The antibody variable fragment considered here covers a stretch of β-strands, one face of a helix and the adjoining loops on the PH domain of mouse GRB2-associated-binding protein 3.

Target: DTVCMGWLIKSPPERKLQRYAWRKRWFVLRRGRMSGNPDVLEYYRNKHSNKPIRVIDLSECTVWKHAGPGFIRKEFQKNFVFIVKTTSRTFYLVAKTEEEMQVWVHSISQVCN

Starting antibody: VH: QVQLQESGPGLVKPSETLSLTCTVSGFSAAKAVWHWVRQAPGKGLEWLGVILEKDIAYYNTPFTSRLTISVDTSKNQFSLKLSSVTAADTAVYYCARLRSNSLDHWGQGTLVTVSS VL: EIVLTQSPDFQSVTPKEKVTITCRASQSVSLLVHWYQQKPDQSPKLLIKHASTLHSGIPSRFSGSGSGTDFTLTINSLEAEDAATYYCQQSDYGLSTFGQGTKLEIK

This is the structural model for those sequences.
């Protein structure tokens, strides 16, 4: 089941490395409880792509609103940033509105174990 | 099973730095998010801050100039340093694990008294 | 910045009665509100997460509800072991805060 979907800007694989870019991706949160499939966060190049770039297992994840000092990129200073920490990687995800960020944080937190 | 244990000096002099360590057993410190919370005698719980990764920590507003939280994954520990302490910093200090945005495991707590 | 105000601060209660504790947020929060129980000289213990989800191993007499600014912890058929101080916590919008606590004593 699709819980929510939309465009988010995500941090590069290693946030501190300057050669890696922040990317706009189509994110899909899927719940698999009824089917026995794992709960996953997927992202795609665009919403019409038939194959995800990455499927992220949410069985051991934490989601957090970013409320600390200074978002380091000026172009995102007026956006709402949240963090998804998984066993493999920590993602900074950028939403355009607080309402959108709240929907994502709530939805992901409901599936994180 | 996961266990958290706070350790450090129980008595700290005013103006000095309070330093505490939380030792994690039964779970990898690198795989979770860790909080510090304190409770002054007879008072409620006060959130201090959180560490997500080695270089990513967030602090409650009153503590941003005095508080540092760090993690040492090689020792499976995380720590707290609170500088320039006063009697108002006397409290039981707890470390805790965050999962599903809630604090599901807490240490037993350690009392730190700030006194001359 | 988000202040959580619990009500009441203190309540003396009789076993087997229903107890309701409220937590009001100074501004709207999501369902990332959690409830903790703390008995004297013990660490806090998670009871309810995400406003209404019972944590593993917690008796079913505990329940939670609410959204927006108003959240409630309910203990149906109070037992003597439930004498404790109860705290709500919000973790919405980055910085976390706790309510001031509600102390329950048994008559």
């Amino acid at each position: 089941d699709t819980v929510c979907m939309g465009w988010l800007i995500k941090s590069p694989p290693e946030r501190k490395l300057q050669r890696y870019a922040w990317r706009k991706r189509w994110f899909v949160l899927r719940r698999g409880r009824m089917s026995g499939n794992p709960d996953v966060l997927e992202y795609y190049r665009n919403k019409h792509s038939n194959k995800p770039i990455r499927v992220i297992d949410l069985s051991e994840c934490t989601v957090w609103k970013h409320a600390g000092p200074g978002f380091i990129r000026k172009e995102f200073q007026k956006n709402f940033v949240f963090i998804v920490k998984t066993t493999s990687r920590t993602f900074y995800l950028v939403a355009k509105t607080e309402e959108e960020m709240q929907v994502w944080v709530h939805s992901i937190s409901q599936v994180c174990n | 099973q996961v266990q958290l244990q706070e350790s450090g000096p129980g008595l700290v002099k005013p103006s000095e730095t309070l330093s505490l360590t939380c030792t994690v057993s039964g779970f990898s410190a690198a795989k979770a998010v860790w909080h510090w919370v304190r409770q002054a005698p007879g008072k409620g719980l006060e959130w201090l801050g959180v560490i997500l990764e080695k270089d990513i920590a967030y602090y409650n507003t009153p503590f941003t100039s005095r508080l540092t939280i760090s993690v040492d994954t090689s020792k499976n520990q995380f720590s707290l340093k609170l500088s320039s302490v006063t009697a108002a910093d006397t409290a039981v200090y707890y470390c805790a694990r965050l999962r599903s945005n809630s604090l599901d495991h807490w240490g037993q707590g350690t009392l730190v008294t700030v006194s001359s | 910045e988000i202040v959580l105000t619990q009500s009441p601060d203190f309540q003396s209660v009789t076993p087997k009665e229903k107890v309701t504790i409220t937590c009001r947020a100074s501004q709207s929060v999501s369902l990332l509100v959690h409830w903790y129980q703390q008995k004297p000289d013990q660490s806090p213990k998670l009871l309810i997460k995400h406003a209404s989800t019972l944590h593993s191993g917690i008796p079913s007499r505990f329940s939670g509800s609410g959204s927006g600014t108003d959240f409630t912890l309910t203990i149906n058929s109070l037992e003597a072991e439930d004498a404790a101080t109860y705290y709500c916590q919000q973790s919405d919008y980055g910085l976390s805060t706790f309510g001031q606590g509600t102390k329950l004593e048994i008559k």

All structures and effects on binding described here are calculated, with no measurement behind them. Numbering runs sequentially along each chain, and antibody residues are marked heavy-chain or light-chain. Each design is built on and compared with the current lead, initially the starting antibody.

## Design 1: light-chain G94K

Light-chain G94, in CDR-L3, hydrogen-bonds through its backbone to target W64. The swap to lysine is predicted to be harmful. No reliable pose emerges, though a positive charge may be unwelcome so near target K65.

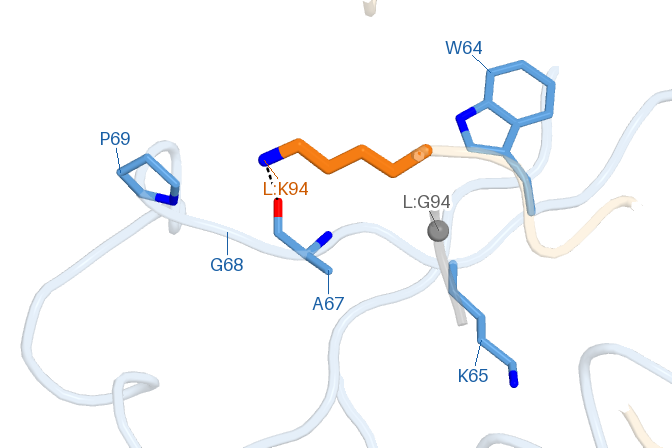
Light-chain G94K near target W64, K65 and A67, with the old side chain gray, the new one orange and target residues blue. Throughout, dashed lines are the polar contacts of just the one model drawn; the discussion ignores those that don't recur across predictions.

## Design 2: heavy-chain L52R

Arginine replaces a CDR-H2 leucine that rests against target I83 and bonds through its backbone to target K85. The calculation disfavors the swap. It cannot place the antibody with confidence; plausibly, a long, charged side chain suits this hydrophobic spot poorly.

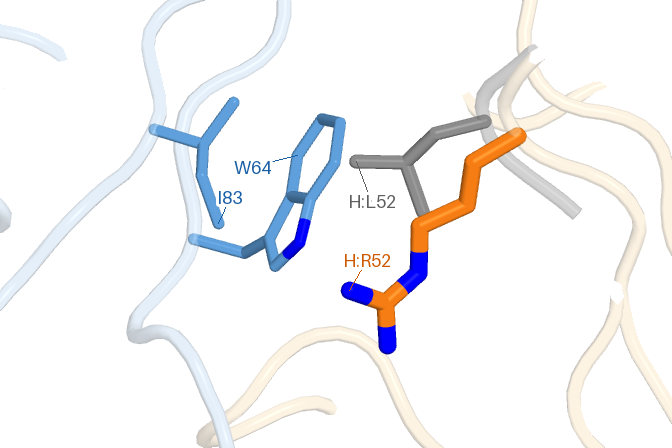
Heavy-chain L52R beside target W64 and I83.

## Design 3: heavy-chain I56Q/R99Q/N101L

Heavy-chain I56 grazes target R15 and Y92, while heavy-chain R99 and N101 hydrogen-bond to the target backbone at N113 and V63, respectively. Swapping all three gives a predicted loss. Broken hydrogen bonds could be responsible, but the pose is uncertain and no swap can be singled out.

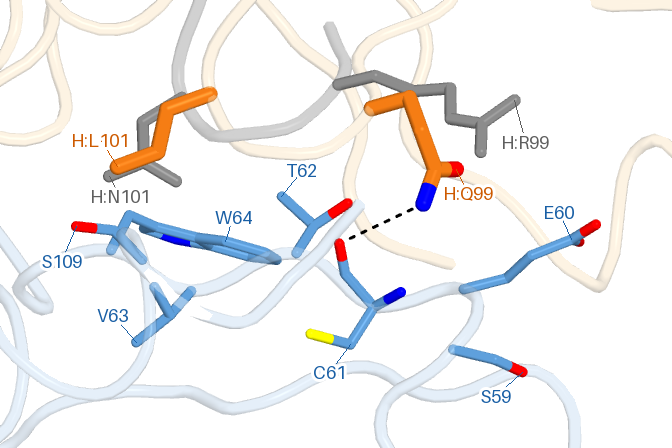
Heavy-chain R99Q/N101L with target S59 through W64.

## Design 4: heavy-chain S100T

In CDR-H3, heavy-chain S100 hydrogen-bonds to the backbone of target C112. Threonine is predicted to be harmless, but offers no advantage and is not kept. It only brushes that cysteine, suggesting that the serine's bond contributes little.

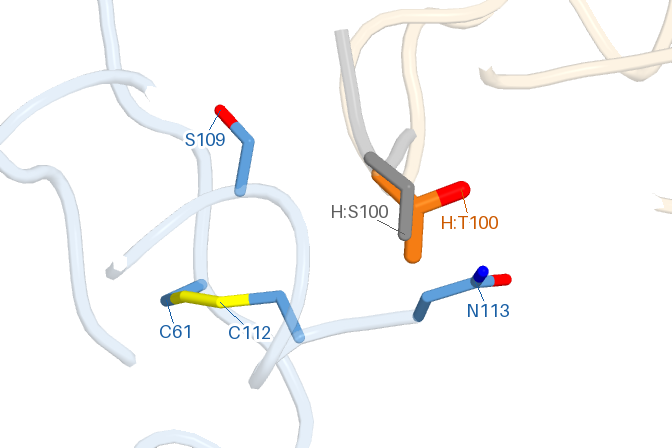
Heavy-chain S100T near target C112 and N113.

## Design 5: heavy-chain V33E/R99Q, light-chain Y93N

Heavy-chain V33 lies against target T62 and K85, heavy-chain R99 bonds to the backbone of target N113, and light-chain Y93 leans on target K65. With these swaps, the modelled interface deteriorates. No dependable pose remains. Making two packing residues more polar may contribute, though the effects cannot be separated.

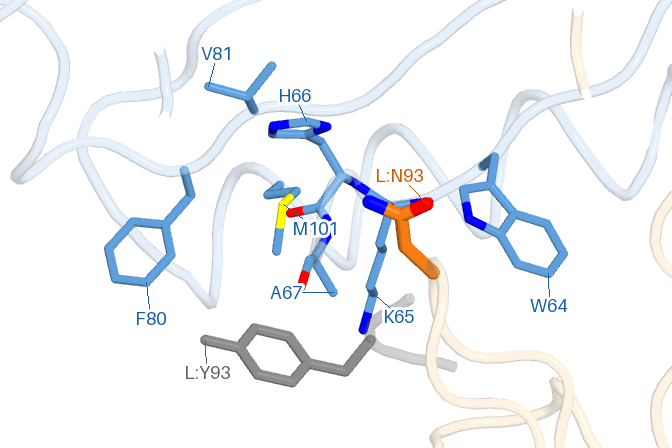
Light-chain Y93N, laid onto the current lead's pose, near target W64, K65 and H66.

## Design 6: heavy-chain A30R/L52P, light-chain D92S

Heavy-chain A30 skims target K85, heavy-chain L52 contacts target I83 and K85, and light-chain D92 forms a salt bridge with target K65. The combination is disfavored by the calculation. Its placement is unresolved; proline might distort CDR-H2, but either other swap could also matter.

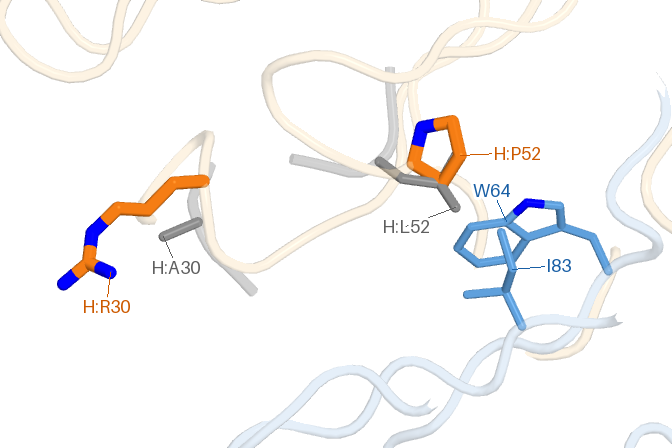
Heavy-chain A30R/L52P with target W64 and I83.

## Design 7: heavy-chain A30L/Y58N/S100T

Heavy-chain Y58 packs against and hydrogen-bonds to target H66. Heavy-chain A30 lightly meets target K85, and heavy-chain S100 bonds to the backbone of target C112. The predicted effect is neutral, so the current lead stays.

The leucine still only skims target K85, the asparagine gives up target H66 for a faint contact with F71, and the threonine rests on target C112. Either the lost contacts are dispensable or the swaps offset one another.

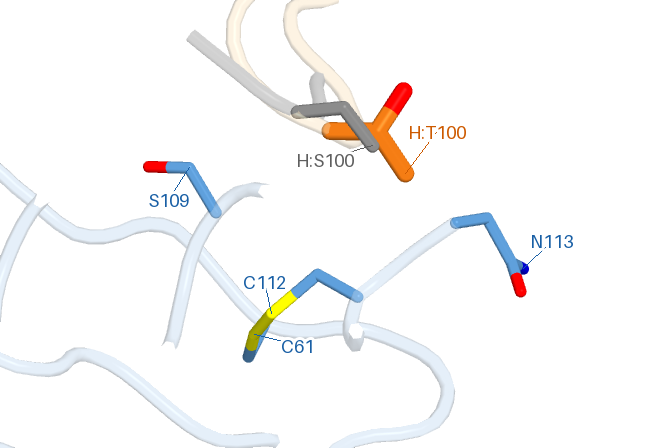
Heavy-chain S100T among target C61, S109, C112 and N113.

## Design 8: light-chain Y93I

Isoleucine replaces the CDR-L3 tyrosine lying against target K65. The calculation finds the swap harmless, and the current lead is unchanged. Isoleucine makes only glancing contact with target K65 and A67, so the aromatic ring appears unnecessary.

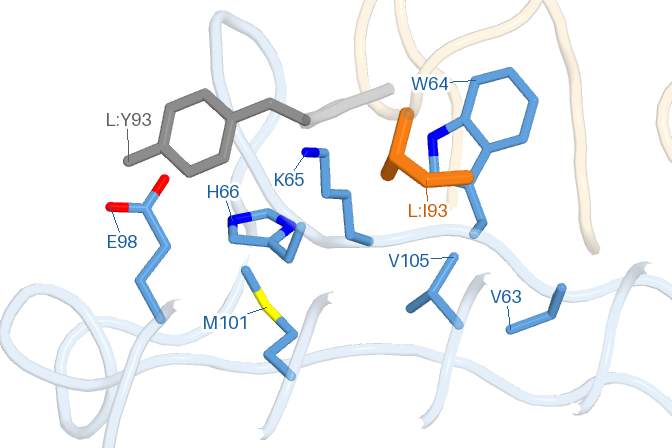
Light-chain Y93I near target W64, K65 and H66.

## Design 9: heavy-chain A30L

Heavy-chain A30, in CDR-H1, scarcely reaches target K85. Leucine on its own brings neither a predicted gain nor a loss and is not carried forward. Its backbone hydrogen-bonds to that lysine, but its side chain seems to have little to engage.

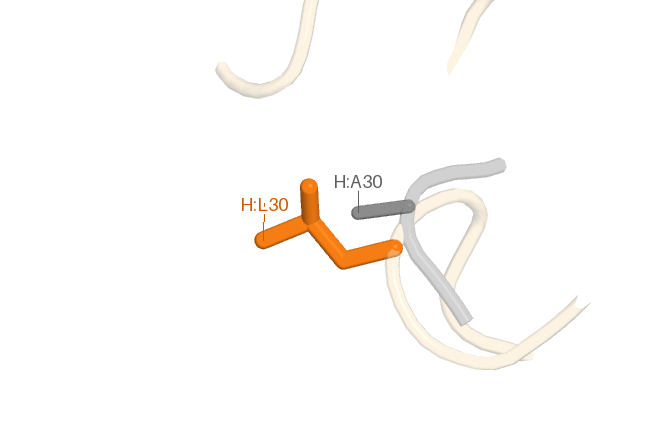
Heavy-chain A30L, with no target residue close enough to be drawn.

## Design 10: light-chain L31T/D92Y/Y93I

Light-chain L31 sits against target H106. Light-chain D92 and Y93 both contact target K65, the aspartate through a salt bridge as well as packing. The result is a large predicted gain, and this design becomes the current lead.

Light-chain T31 hydrogen-bonds to target Q110. Light-chain Y92 packs against target K65 and V105, and light-chain I93 also rests on the lysine. The backbones of light-chain Y92 and G94 now pair with that of target K65. Elsewhere, light-chain H50 and T53 reach target N113, while heavy-chain V33 leaves target T62. Gripping strand and helix together probably outweighs the lost salt bridge, although this design alone cannot apportion the credit.

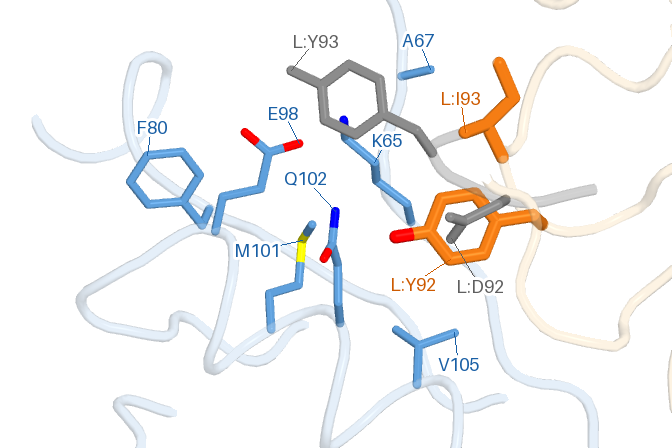
Light-chain D92Y/Y93I with target K65, A67 and V105.

## Design 11: light-chain Y92I

Light-chain Y92 spans target K65 and V105 and pairs with the lysine's backbone. With isoleucine, the modelled interface deteriorates sharply. The backbone bond disappears, the side chain merely grazes target K65, V105 and H106, and light-chain H50 loses its packing against target S109 and N113. Hydrophobicity alone seems insufficient without the ring's reach and shape.

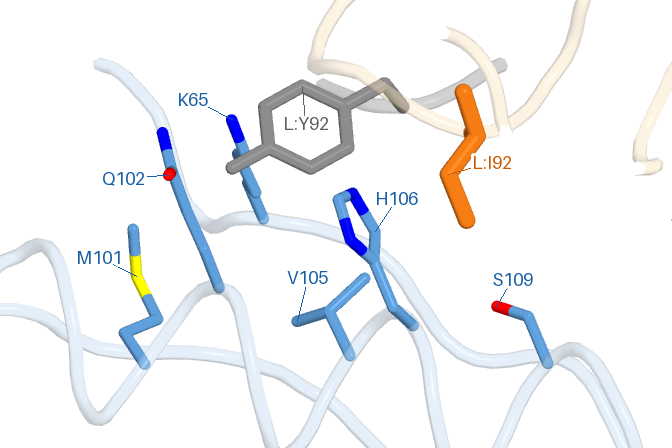
Light-chain Y92I near target K65, V105 and H106.

## Design 12: heavy-chain N101L

In the current lead, heavy-chain N101 touches target T62 and hydrogen-bonds to the backbone of target V63. Leucine is predicted to be very harmful.

The pose shifts, setting leucine against target W64, V105 and S109. Some contacts appear elsewhere, but the salt bridge from heavy-chain R99 to target E60 is among those lost. The asparagine's amide probably holds the loop in register, which nonpolar packing fails to do.

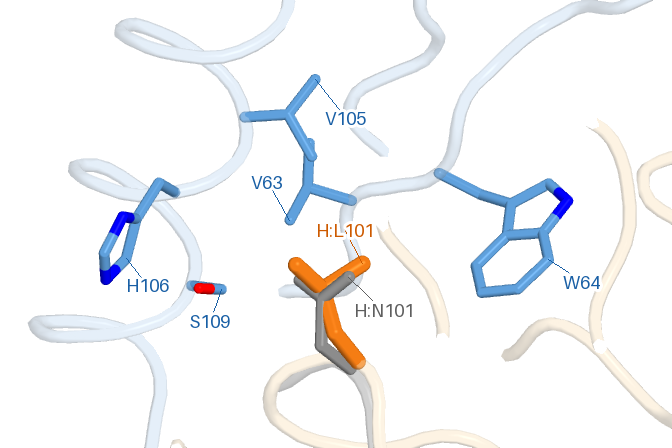
Heavy-chain N101L, with the old antibody laid onto the new pose, near target V63, W64, V105 and S109.

## Design 13: heavy-chain N101T, light-chain S30E/Y92D

Heavy-chain N101 bonds to the backbone of target V63, light-chain S30 bonds to target H106, and light-chain Y92 covers target K65 and V105. The calculation strongly disfavors this combination.

Threonine and glutamate rest against target V63 and Q102, respectively, without the former hydrogen bonds. Aspartate forms a salt bridge with target K65 but misses V105, and light-chain I93 and G94 lose their hold on the lysine. Any of these losses could contribute.

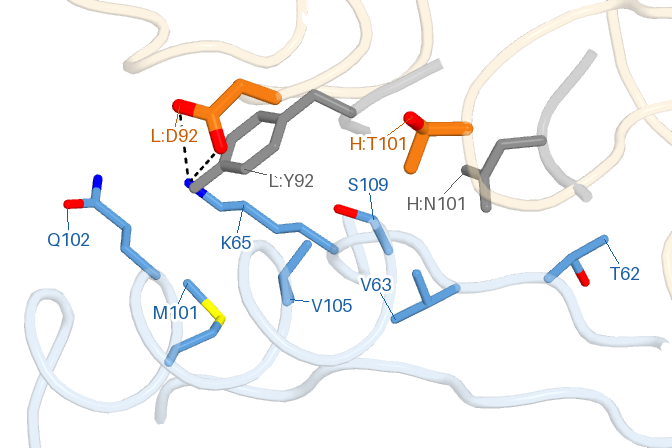
Light-chain Y92D and heavy-chain N101T with target V63, K65 and V105.

## Design 14: heavy-chain S100R

Heavy-chain S100 bonds through its backbone to target T62 and through its hydroxyl to the backbone of target C112. Arginine is predicted to be helpful and enters the current lead.

It keeps the bond to target T62, packs against target C112 and hydrogen-bonds to the target backbone at S59, C112 and N113, although heavy-chain L52 loses its bond to target K85. A long, positive hydrogen-bond donor likely suits the exposed carbonyls where the helix ends.

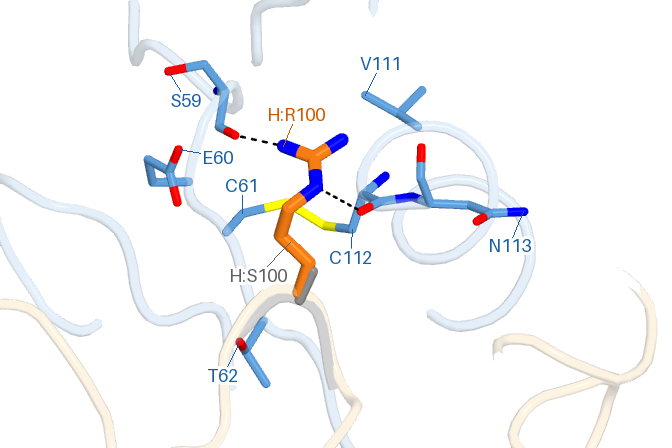
Heavy-chain S100R among target S59, E60, T62, C112 and N113.

## Design 15: light-chain Y92D

This swap alone returns light-chain Y92, lying against target K65 and V105, to the starting aspartate. A large predicted loss follows. Aspartate keeps the backbone bond and packing with target K65 and adds a salt bridge, yet loses target V105; light-chain L95 also parts from target A67. The ring's reach to the helix appears more valuable than charge pairing.

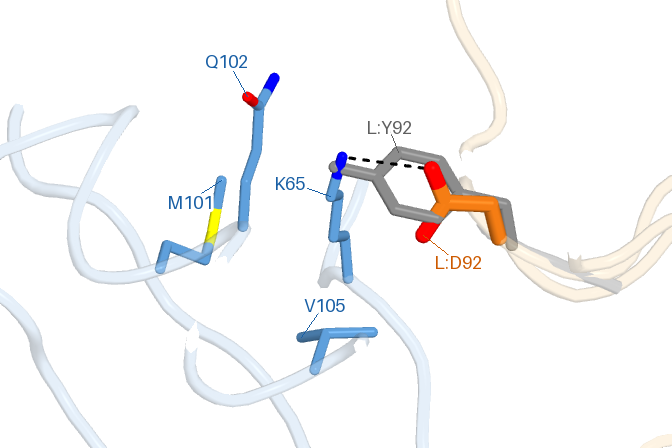
Light-chain Y92D with target K65, M101, Q102 and V105.

## Design 16: light-chain I93N

Asparagine replaces the isoleucine resting on target K65. The swap is strongly disfavored by the calculation, which yields no trustworthy pose. Since tyrosine and isoleucine perform alike in design 8, this position probably needs nonpolar surface against the lysine's hydrocarbon stem.

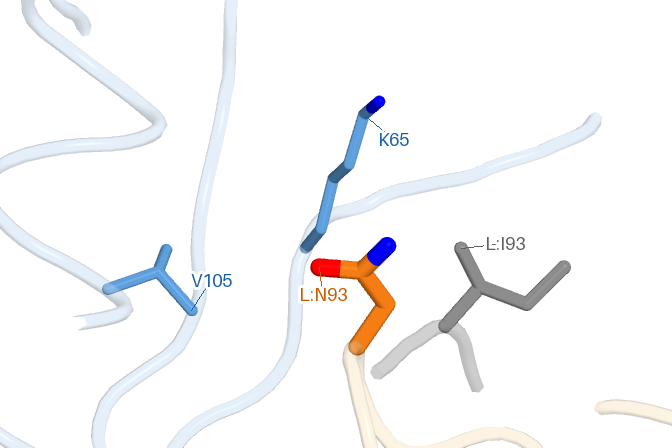
Light-chain I93N near target K65 and V105.

## Design 17: light-chain G94I

Light-chain G94 pairs with the backbone of target K65 and has no side chain to pack. With isoleucine, the modelled interface improves, making this design the current lead.

The backbone bond survives, and the new side chain nestles against target W64, H66, A67 and I83. Heavy-chain V33 and Y58 gain contacts with target W64 and G70, respectively. Filling a largely nonpolar space is the likely benefit, which suggests that lysine's trouble in the starting antibody is charge or shape rather than a need for glycine.

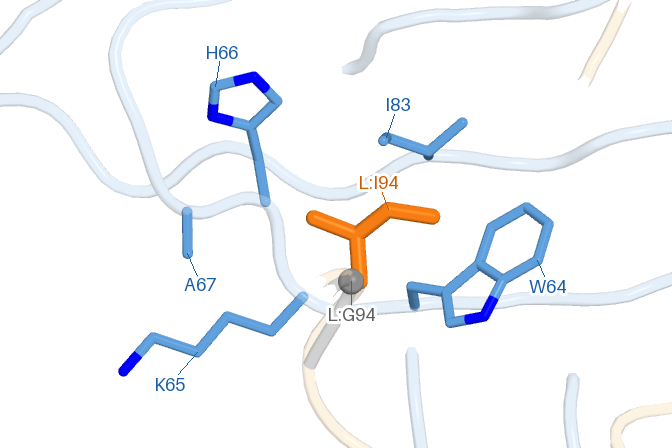
Light-chain G94I among target W64, K65, H66, A67 and I83.

## What the target wants

Design 17 is the best overall, a large predicted gain over the start with a confidently modelled interface. It carries heavy-chain S100R and light-chain L31T/D92Y/Y93I/G94I.

Final antibody: VH: QVQLQESGPGLVKPSETLSLTCTVSGFSAAKAVWHWVRQAPGKGLEWLGVILEKDIAYYNTPFTSRLTISVDTSKNQFSLKLSSVTAADTAVYYCARLRRNSLDHWGQGTLVTVSS VL: EIVLTQSPDFQSVTPKEKVTITCRASQSVSTLVHWYQQKPDQSPKLLIKHASTLHSGIPSRFSGSGSGTDFTLTINSLEAEDAATYYCQQSYIILSTFGQGTKLEIK

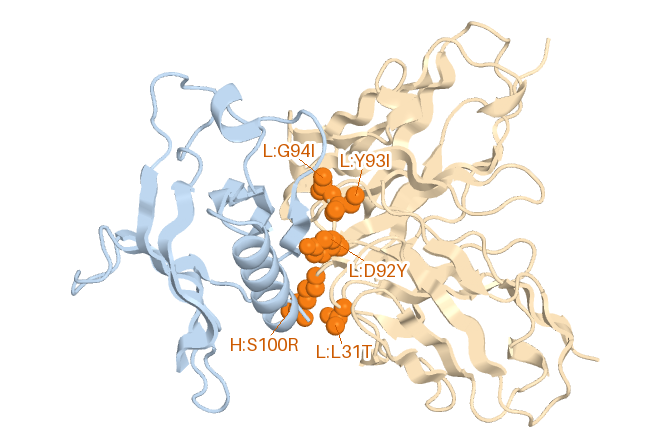
The whole final complex, with the target pale blue, the antibody pale orange and side chains that differ from the start as orange spheres.

The predictions favor a CDR-L3 that pairs with the backbone of target K65 and surrounds it with nonpolar surface. That means tyrosine at light-chain 92 to reach target V105, a hydrophobic residue at light-chain 93, and isoleucine at light-chain 94 against target W64 and I83. Heavy-chain V33 and L52 also cover that tryptophan.

In CDR-H3, they favor polar side chains that engage the target backbone: asparagine at heavy-chain 101 for target V63, and arginine at heavy-chain 100 for target S59. In the final model, heavy-chain R99 and R100 both form salt bridges with target E60. Light-chain S30 and T31 add hydrogen bonds along the helix, though neither is tested alone.

The predictions disfavor lysine at light-chain 94, arginine at heavy-chain 52, asparagine at light-chain 93 and leucine at heavy-chain 101. They also disfavor giving up the ring at light-chain 92, even in exchange for a salt bridge.